User: What surface of the mammalian S100 protein does this 83-residue minibinder cover?

Target: MCNPLEQALAVMVSTFHKYSGRDGDRFKLSRGEMKELLEQELPSFVGARVDEEGLKKLMGDLDDNSDQELDFQEYAVFLALVAMMCNDFFQGTPGRP

Starting binder: SMRIRRIKAAIMYFFMLNFVKKYKKKGYLSDETEYKFKKALEYILEDDVKKTYEKFRELEEIAKNDPKVRELLDAMMRIYASL

Modelled complex:
């Protein structure tokens, strides 16, 4: 039995490998694999159909070596920034400092 | 860093565009208001501060008498401030 946060980390890791193992370099996410990951795993945040121009921009900014793919470290940075964005979005609860 | 800021802006684009579309489907936004929100997100993605604030001012006028527009604009401005 894992604590919920440990379970969340395990899911984060397994999700990366679920999509990166499909083609090409099995340890990196292509743009197509990233698109599918976003649409299947984060539809509440990015919508059911990811905007192609926005995806291209995102991949370009995350992709440190310009190979059009994301390694696990770049994927982890992305998720951390999404979590920060969610936290900022939900701030503003009435009566809070 | 400038790279992290650009990544944040791209994430903000996806996140907020999704909510703009949801509000439009619920009938909360006119076509004109939806367009203004989308343009604001495009300018944010381009890091065009002047045009971003120009759109915020236009949306503020609409939000004066529209609680749903006020709600969405406040969320957008809050996230923008965190970039």
């Amino acid at each position: 039995m894992c604590n919920p946060l440990e379970q969340a980390l395990a899911v984060m890791v397994s999700t990366f490998h679920k999509y990166s193992g499909r083609d090409g370099d099995r340890f990196k996410l292509s743009r197509g694999e990233m698109k599918e990951l976003l649409e299947q795993e984060l539809p509440s945040f990015v919508g059911a159909r990811v905007d192609e121009e926005g995806l291209k921009k995102l991949m370009g900014d995350l992709d440190d070596n310009s190979d059009q793919e994301l390694d696990f470290q770049e994927y982890a940075v992305f998720l951390a920034l999404v979590a920060m964005m969610c936290n900022d979005f939900f701030q503003g609860t009435p009566g809070r400092p | 860093s400038m790279r992290i800021r650009r990544i944040k802006a791209a994430i903000m684009y996806f996140f907020m565009l999704n909510f703009v579309k949801k509000y439009k489907k619920k009938g909360y936004l006119s076509d004109e208001t939806e367009y203004k929100f989308k343009k604001a997100l495009e300018y944010i993605l381009e890091d065009d501060v002047k045009k971003t604030y120009e759109k915020f001012r236009e949306l503020e006028e609409i939000a004066k008498n529209d609680p749903k527009v006020r709600e969405l604009l406040d969320a957008m401005m809050r996230i923008y401030a965190s970039l």

Advisor: It covers a mostly helical surface whose hydrophobic centre includes target F45, L58, F78, L81, V82, M85 and F89. Polar and charged target residues, including S44, K57, D61 and D88, form the rim. The binder lays helix 1 across the centre, with helices 2 and 4 reaching the edges. All structures and binding effects discussed here are inferred by computation rather than measured. Each round is compared with the parent sequence, meaning the best design so far.

User: What does Y13V do in the binder's first helix?

Advisor: The variant is predicted to bind worse. Binder Y13 rests against target G54, where the absence of a side chain leaves room for a ring. Valine may be too short to reach it, but the variant cannot be placed reliably, so its contacts are unknown. Y13 stays.

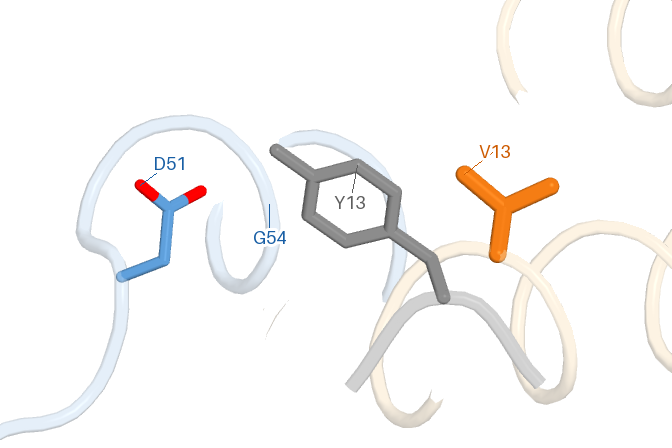
Y13V is shown near target D51 and G54, with the old side chain gray, the new one orange and target residues blue. These views use one predicted model apiece and draw its polar contacts as dashes; only those that persist from model to model count as bonds in the text.

User: How about I11R in helix 1 with L45E in helix 2?

Advisor: The modelled interface deteriorates sharply, and both mutations are dropped. Binder I11 nestles among target F78, L81, V82 and M85, while binder L45 touches target K57. No dependable arrangement emerges for the variant. Burying arginine's charge in a hydrophobic patch is a plausible cause, though this round cannot separate the two mutations.

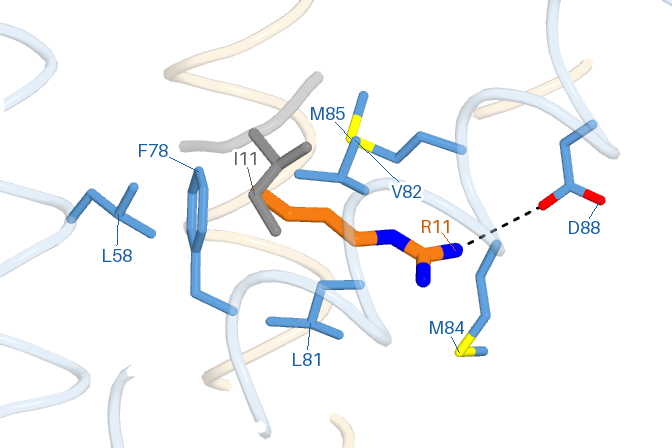
I11R is shown with target residues including F78, L81, V82 and M85.

User: And R3W, near the start of helix 1?

Advisor: This one is predicted to bind worse and is discarded. Binder R3 hydrogen-bonds to the backbone of target D61 and L62 and lies against D64. The variant's placement is uncertain, but tryptophan lacks the charge and flexible hydrogen-bonding reach that probably suit this acidic edge.

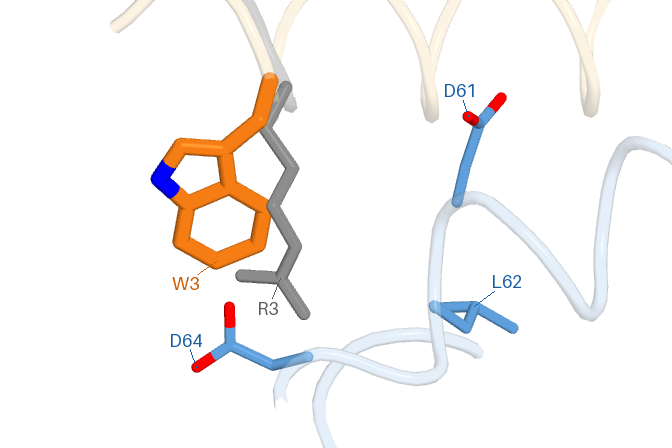
R3W is shown beside target D61, L62 and D64.

User: What happens with A10I in helix 1 and R78S in helix 4?

Advisor: Predicted binding is about the same, so the parent sequence stands. Binder A10 touches target L58, and isoleucine reaches K57 too. Serine gives up binder R78's hydrogen bonds to the backbone of target D88, F89 and Q91. A gain might offset a loss, or both mutations might matter little.

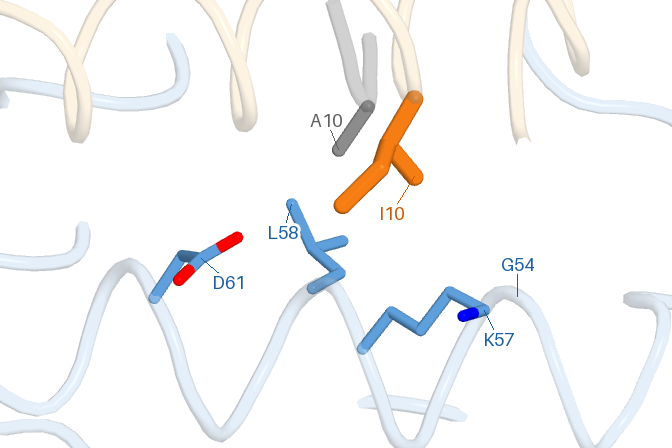
A10I is shown with target G54, K57, L58 and D61.

User: What about M12L in helix 1?

Advisor: The modelled interface holds roughly level, and the mutation is not kept. Leucine loses methionine's contact with target M85, but binder K8 now reaches that residue. Binder Y13 gains a hydrogen bond to target D51, while those to the backbone of target S44 and G47 are partly lost. The methionine contact appears dispensable.

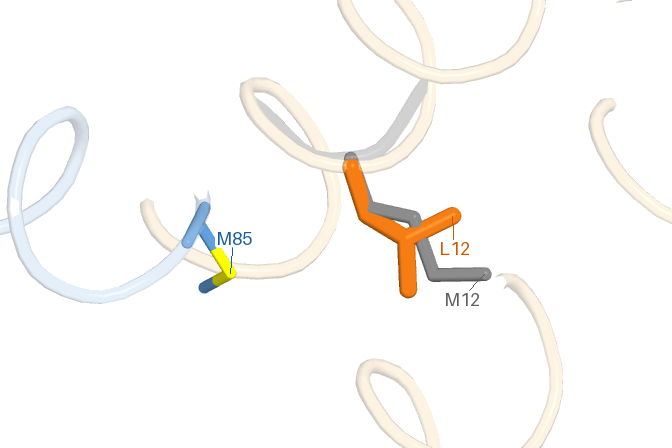
M12L is shown next to target M85.

User: How do R6Y and F15V fare together in the same helix?

Advisor: Together they are predicted to bind worse, so neither carries forward. Binder R6 forms a salt bridge with target D61, and binder F15 sits among target F45, M85, C86 and F89. The variant has no trustworthy placement. Removing the charge, shrinking the hydrophobic side chain, or both could be responsible.

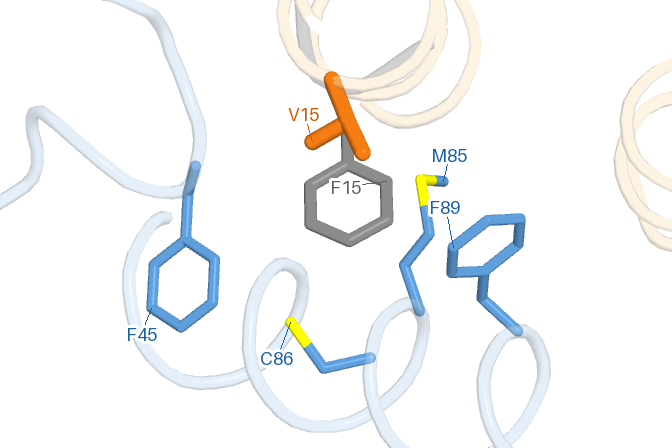
F15V is shown among target F45, M85, C86 and F89.

User: What does R3I give?

Advisor: The modelled interface deteriorates, and R3 remains. Isoleucine's side chain cannot make arginine's hydrogen bonds to the backbone of target D61 and L62, and its own contacts are unresolved. With tryptophan faring similarly, hydrophobic bulk seems a poor substitute for those polar interactions.

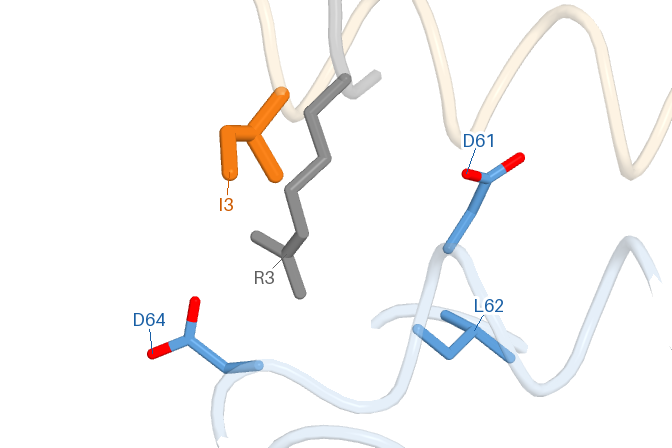
R3I is shown beside target D61, L62 and D64.

User: And N18Y, farther along helix 1?

Advisor: With tyrosine, the design is predicted to bind worse, so N18 stays. The binder's asparagine hydrogen-bonds to the backbone of target S44 and G47 while touching F45 and V46. A large ring probably cannot fit so close to that backbone, although there is no reliable model of the variant to confirm this.

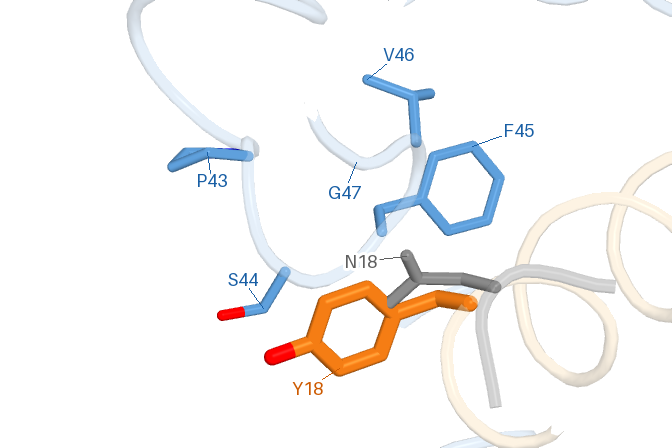
N18Y is shown along target P43, S44, F45, V46 and G47.

User: What comes of F19D, next door?

Advisor: There is little change in predicted binding, and the parent sequence is retained. Binder F19 leans on target F89, whereas aspartate forms a salt bridge with target R96. That new pairing may compensate for the lost aromatic contact, suggesting a position exposed enough to accept a charge.

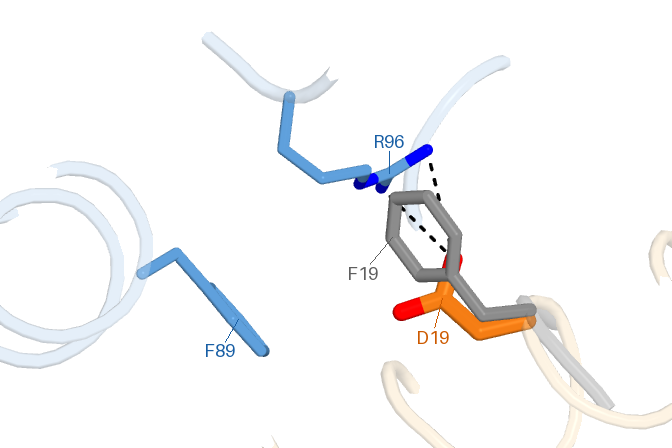
F19D is shown with target F89 and R96.

User: How does the round with I11Q and R78V turn out?

Advisor: The modelled interface deteriorates, and the pair is set aside without a clear picture of its contacts. Glutamine puts a polar group where binder I11 meets target F78, L81, V82 and M85, and valine removes binder R78's hydrogen-bonding side chain. Since the round containing R78S is neutral, I11Q is the likelier cause, but it is not tested alone.

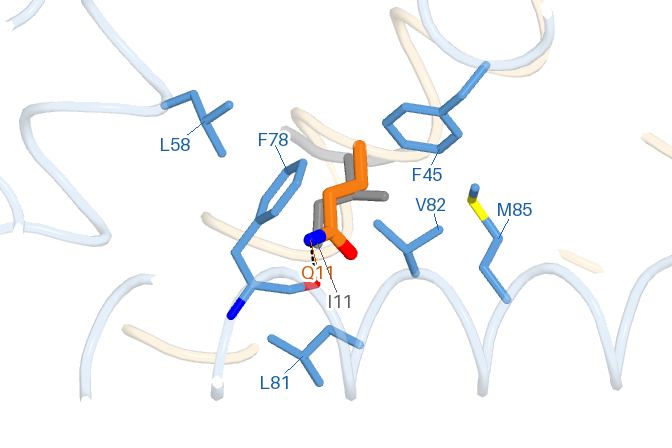
I11Q is shown among target F45, L58, F78, L81, V82 and M85.

User: What about F14H, in the middle of helix 1?

Advisor: It is predicted to bind about as well as the parent sequence, which stays. Binder F14 touches target V46, V50, D51, G54, L55 and L58. Histidine keeps only G54, adding a hydrogen bond to its backbone. Giving up so much contact at no evident cost suggests that phenylalanine contributes less than its reach implies.

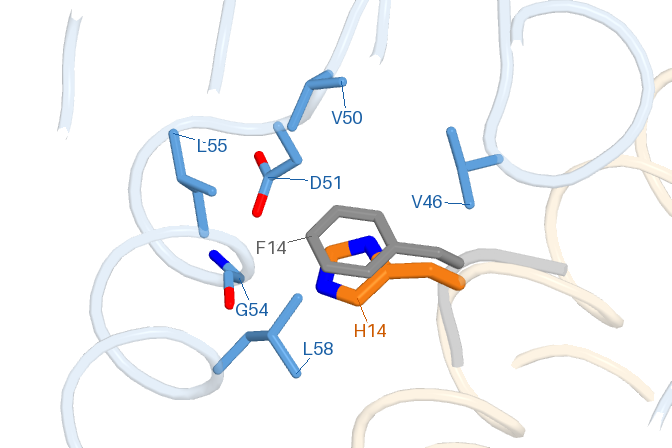
F14H is shown with target V46, V50, D51, G54, L55 and L58.

User: And R78H by itself?

Advisor: The modelled interface is neither clearly better nor worse, so R78 is retained. Histidine preserves the hydrogen bond to the backbone of target D88 and exchanges those to F89 and Q91 for one to G92. This edge seems to accommodate different polar side chains.

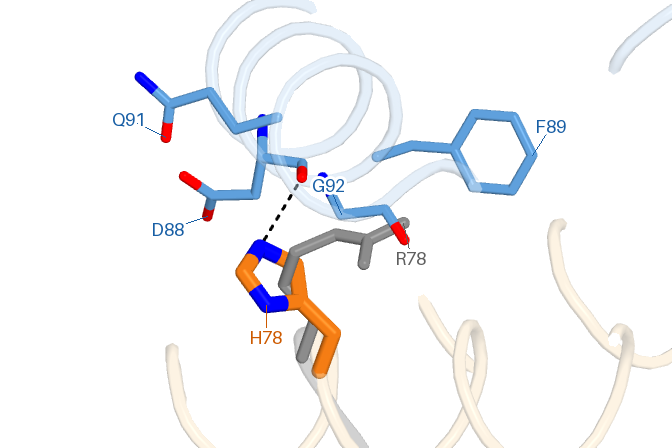
R78H is shown near target D88, F89, Q91 and G92.

User: What does F14L do?

Advisor: The modelled interface improves greatly, and this variant becomes the parent sequence. Leucine touches target G54 and L58, only part of the surface phenylalanine reaches. Elsewhere, binder I4 meets target L81 and binder R6 settles against target D61, while binder R78 loses its backbone hydrogen bond to target D88.

A compact aliphatic side chain may let helix 1 seat better than either the phenylalanine or the histidine ring does. That is an inference, as the contacts alone do not explain so large a gain.

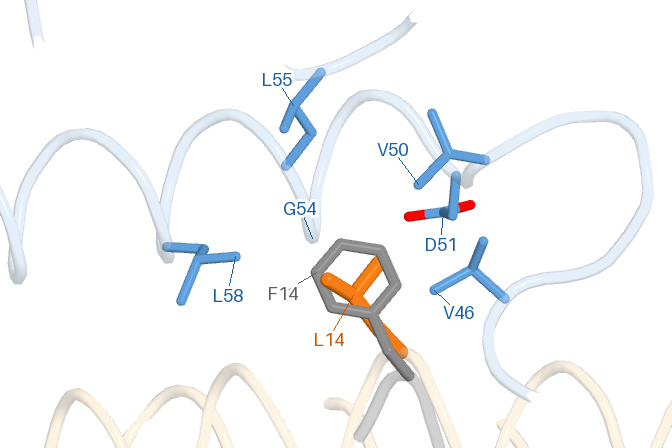
F14L is shown with target V46, V50, D51, G54, L55 and L58.

User: On that parent sequence, how does L45M fare?

Advisor: Predicted binding is essentially unchanged, and L45 stays. From helix 2, methionine lies against target K57 just as leucine does. Either can presumably cover the hydrocarbon portion of that lysine.

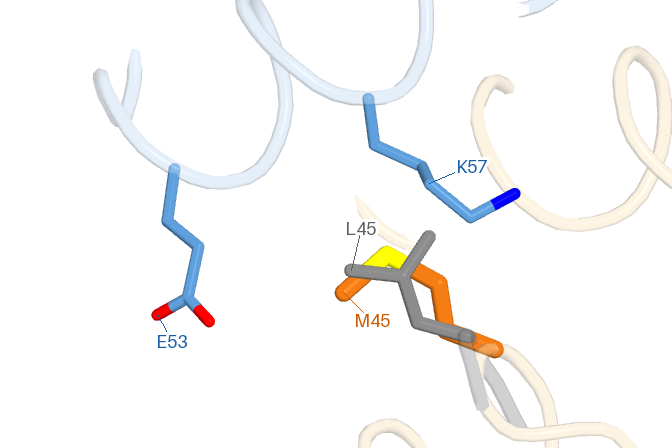
L45M is shown beside target E53 and K57.

User: What about E42K in helix 2 with I79L in helix 4?

Advisor: The pair is predicted to bind better, and both join F14L in the parent sequence. Binder E42 has no consistent target contact, while lysine just grazes target E53, bringing a complementary charge near it. Binder L79 keeps isoleucine's contacts with target M85 and F89 and adds D88. Binder M16 also picks up target F89, and binder L45 reaches target E53. Charge matching, a closer fit, or both could explain the gain, so neither mutation gets sole credit.

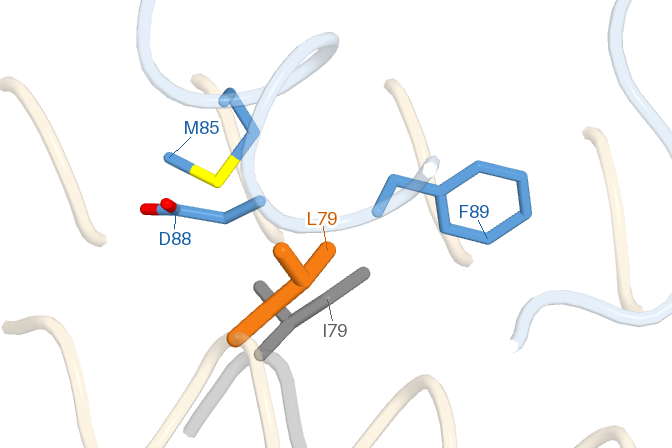
I79L is shown with target M85, D88 and F89.

User: And F19L?

Advisor: The modelled interface improves, so F19L is carried forward. Leucine touches target F89 as phenylalanine does, while binder M12 and M16 lose their respective contacts with target M85 and F89. These changes do not explain the improvement. Given the neutral result for aspartate, the ring seems unnecessary, and leucine may provide hydrophobic contact in a more suitable shape.

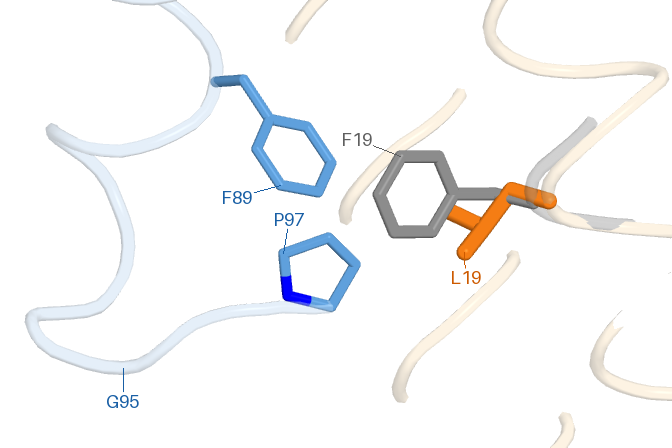
F19L is shown near target F89, G95 and P97.

User: What happens when R3L and I7F are combined in helix 1?

Advisor: The combination is predicted to bind worse and is not adopted. Binder L3 touches target E74, giving up arginine's backbone hydrogen bonds to target D61 and L62 and its salt bridge with D64. Binder I7 contacts target D61, L62 and L81, whereas phenylalanine reaches L58, L70, E74, V77, F78 and L81. The salt bridge between binder K42 and target E53 also disappears. Losing R3 could account for the result, as earlier rounds suggest, leaving the effect of I7F unknown.

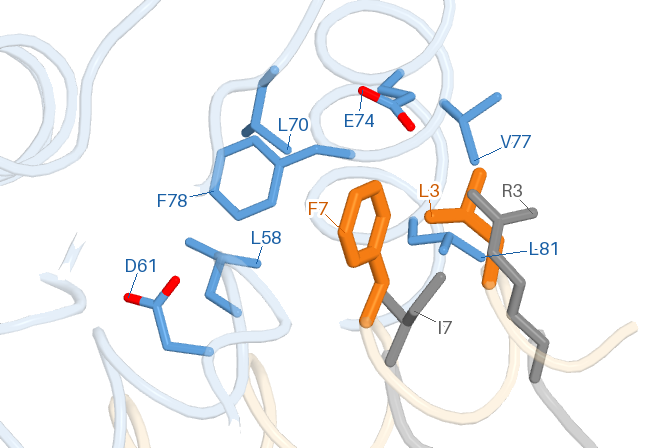
I7F and R3L are shown with target L58, D61, L70, E74, V77, F78 and L81.

User: How about F15Q?

Advisor: The modelled interface deteriorates severely, so F15 stays. Its ring spans target F45, M85 and F89, but glutamine keeps only F45. Binder L19 and A75 lose touch with target F89 as well. The ring probably anchors this hydrophobic cluster, which also fits the poorer result of the pair containing F15V.

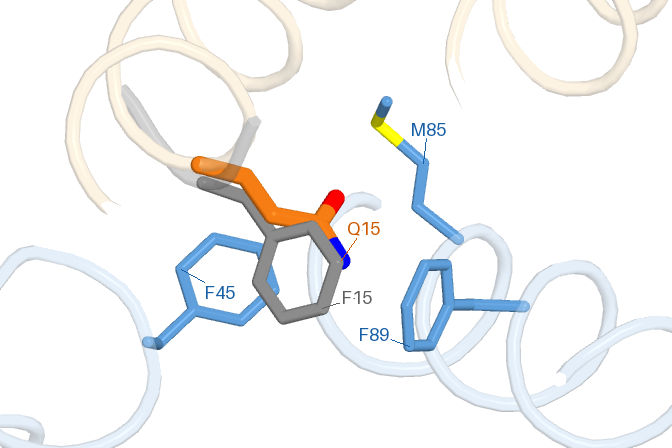
F15Q is shown among target F45, M85 and F89.

User: What does A10M do?

Advisor: It is predicted to bind far worse, and A10 is kept. Alanine now touches target K57 and L58, and methionine adds G54. However, binder I4 loses target L81, and binder R6 no longer rests against target D61. The long side chain may prop helix 1 away from the surface. Size alone may not be the issue, since isoleucine is tolerated alongside R78S in the starting design.

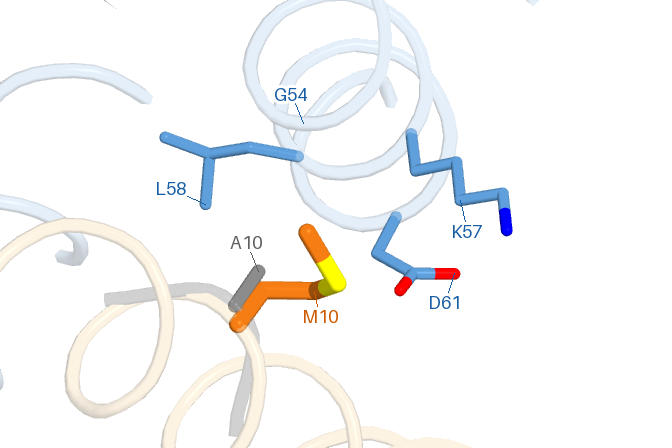
A10M is shown with target G54, K57, L58 and D61.

User: Which design comes out best overall?

Advisor: The one carrying F14L, F19L, E42K and I79L. It is predicted to bind far better than the starting design, and its interface is modelled with confidence.

Final binder: SMRIRRIKAAIMYLFMLNLVKKYKKKGYLSDETEYKFKKALKYILEDDVKKTYEKFRELEEIAKNDPKVRELLDAMMRLYASL

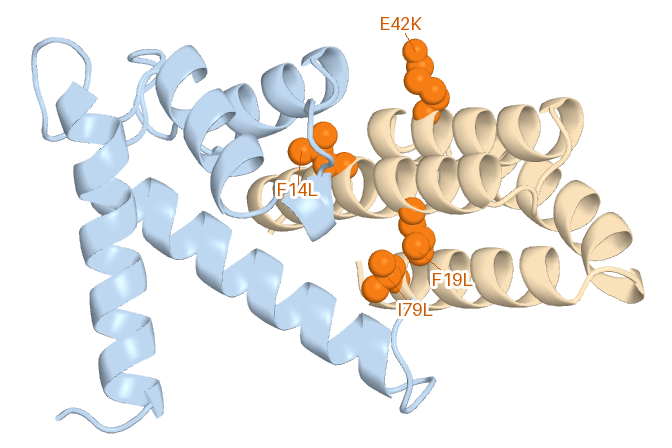
The whole final complex is shown with the target pale blue, the binder pale orange and the side chains that differ from the start as orange spheres.

User: What does this target want from a binder?

Advisor: The predictions favor a helix with a well-fitted hydrophobic face. Binder F15 supplies an aromatic ring against target F45, M85 and F89, and binder I11 supplies an aliphatic side chain against target F78, L81, V82 and M85. At binder positions 14 and 19, leucine is preferred to phenylalanine, strongly so at 14, and a small alanine suits position 10.

Around the rim, they favor binder R3 at the acidic edge near target D61 and D64, a compact polar N18 against the backbone of target S44, and the Y13 ring over target G54. Binder K42 near target E53 and binder L79 near target M85 and F89 are supported as a pair. Binder R6 pairs with target D61, though its contribution is not isolated, and binder positions 12, 45 and 78 tolerate some substitution.

The predictions argue against hydrophobic replacements for binder R3, methionine at 10, valine at 13, tyrosine at 18 and loss of the ring at 15. On the evidence of paired mutations, polar or charged side chains at 11 are also best avoided. Throughout, they favor a side chain that fits its site over one that simply touches more of the target.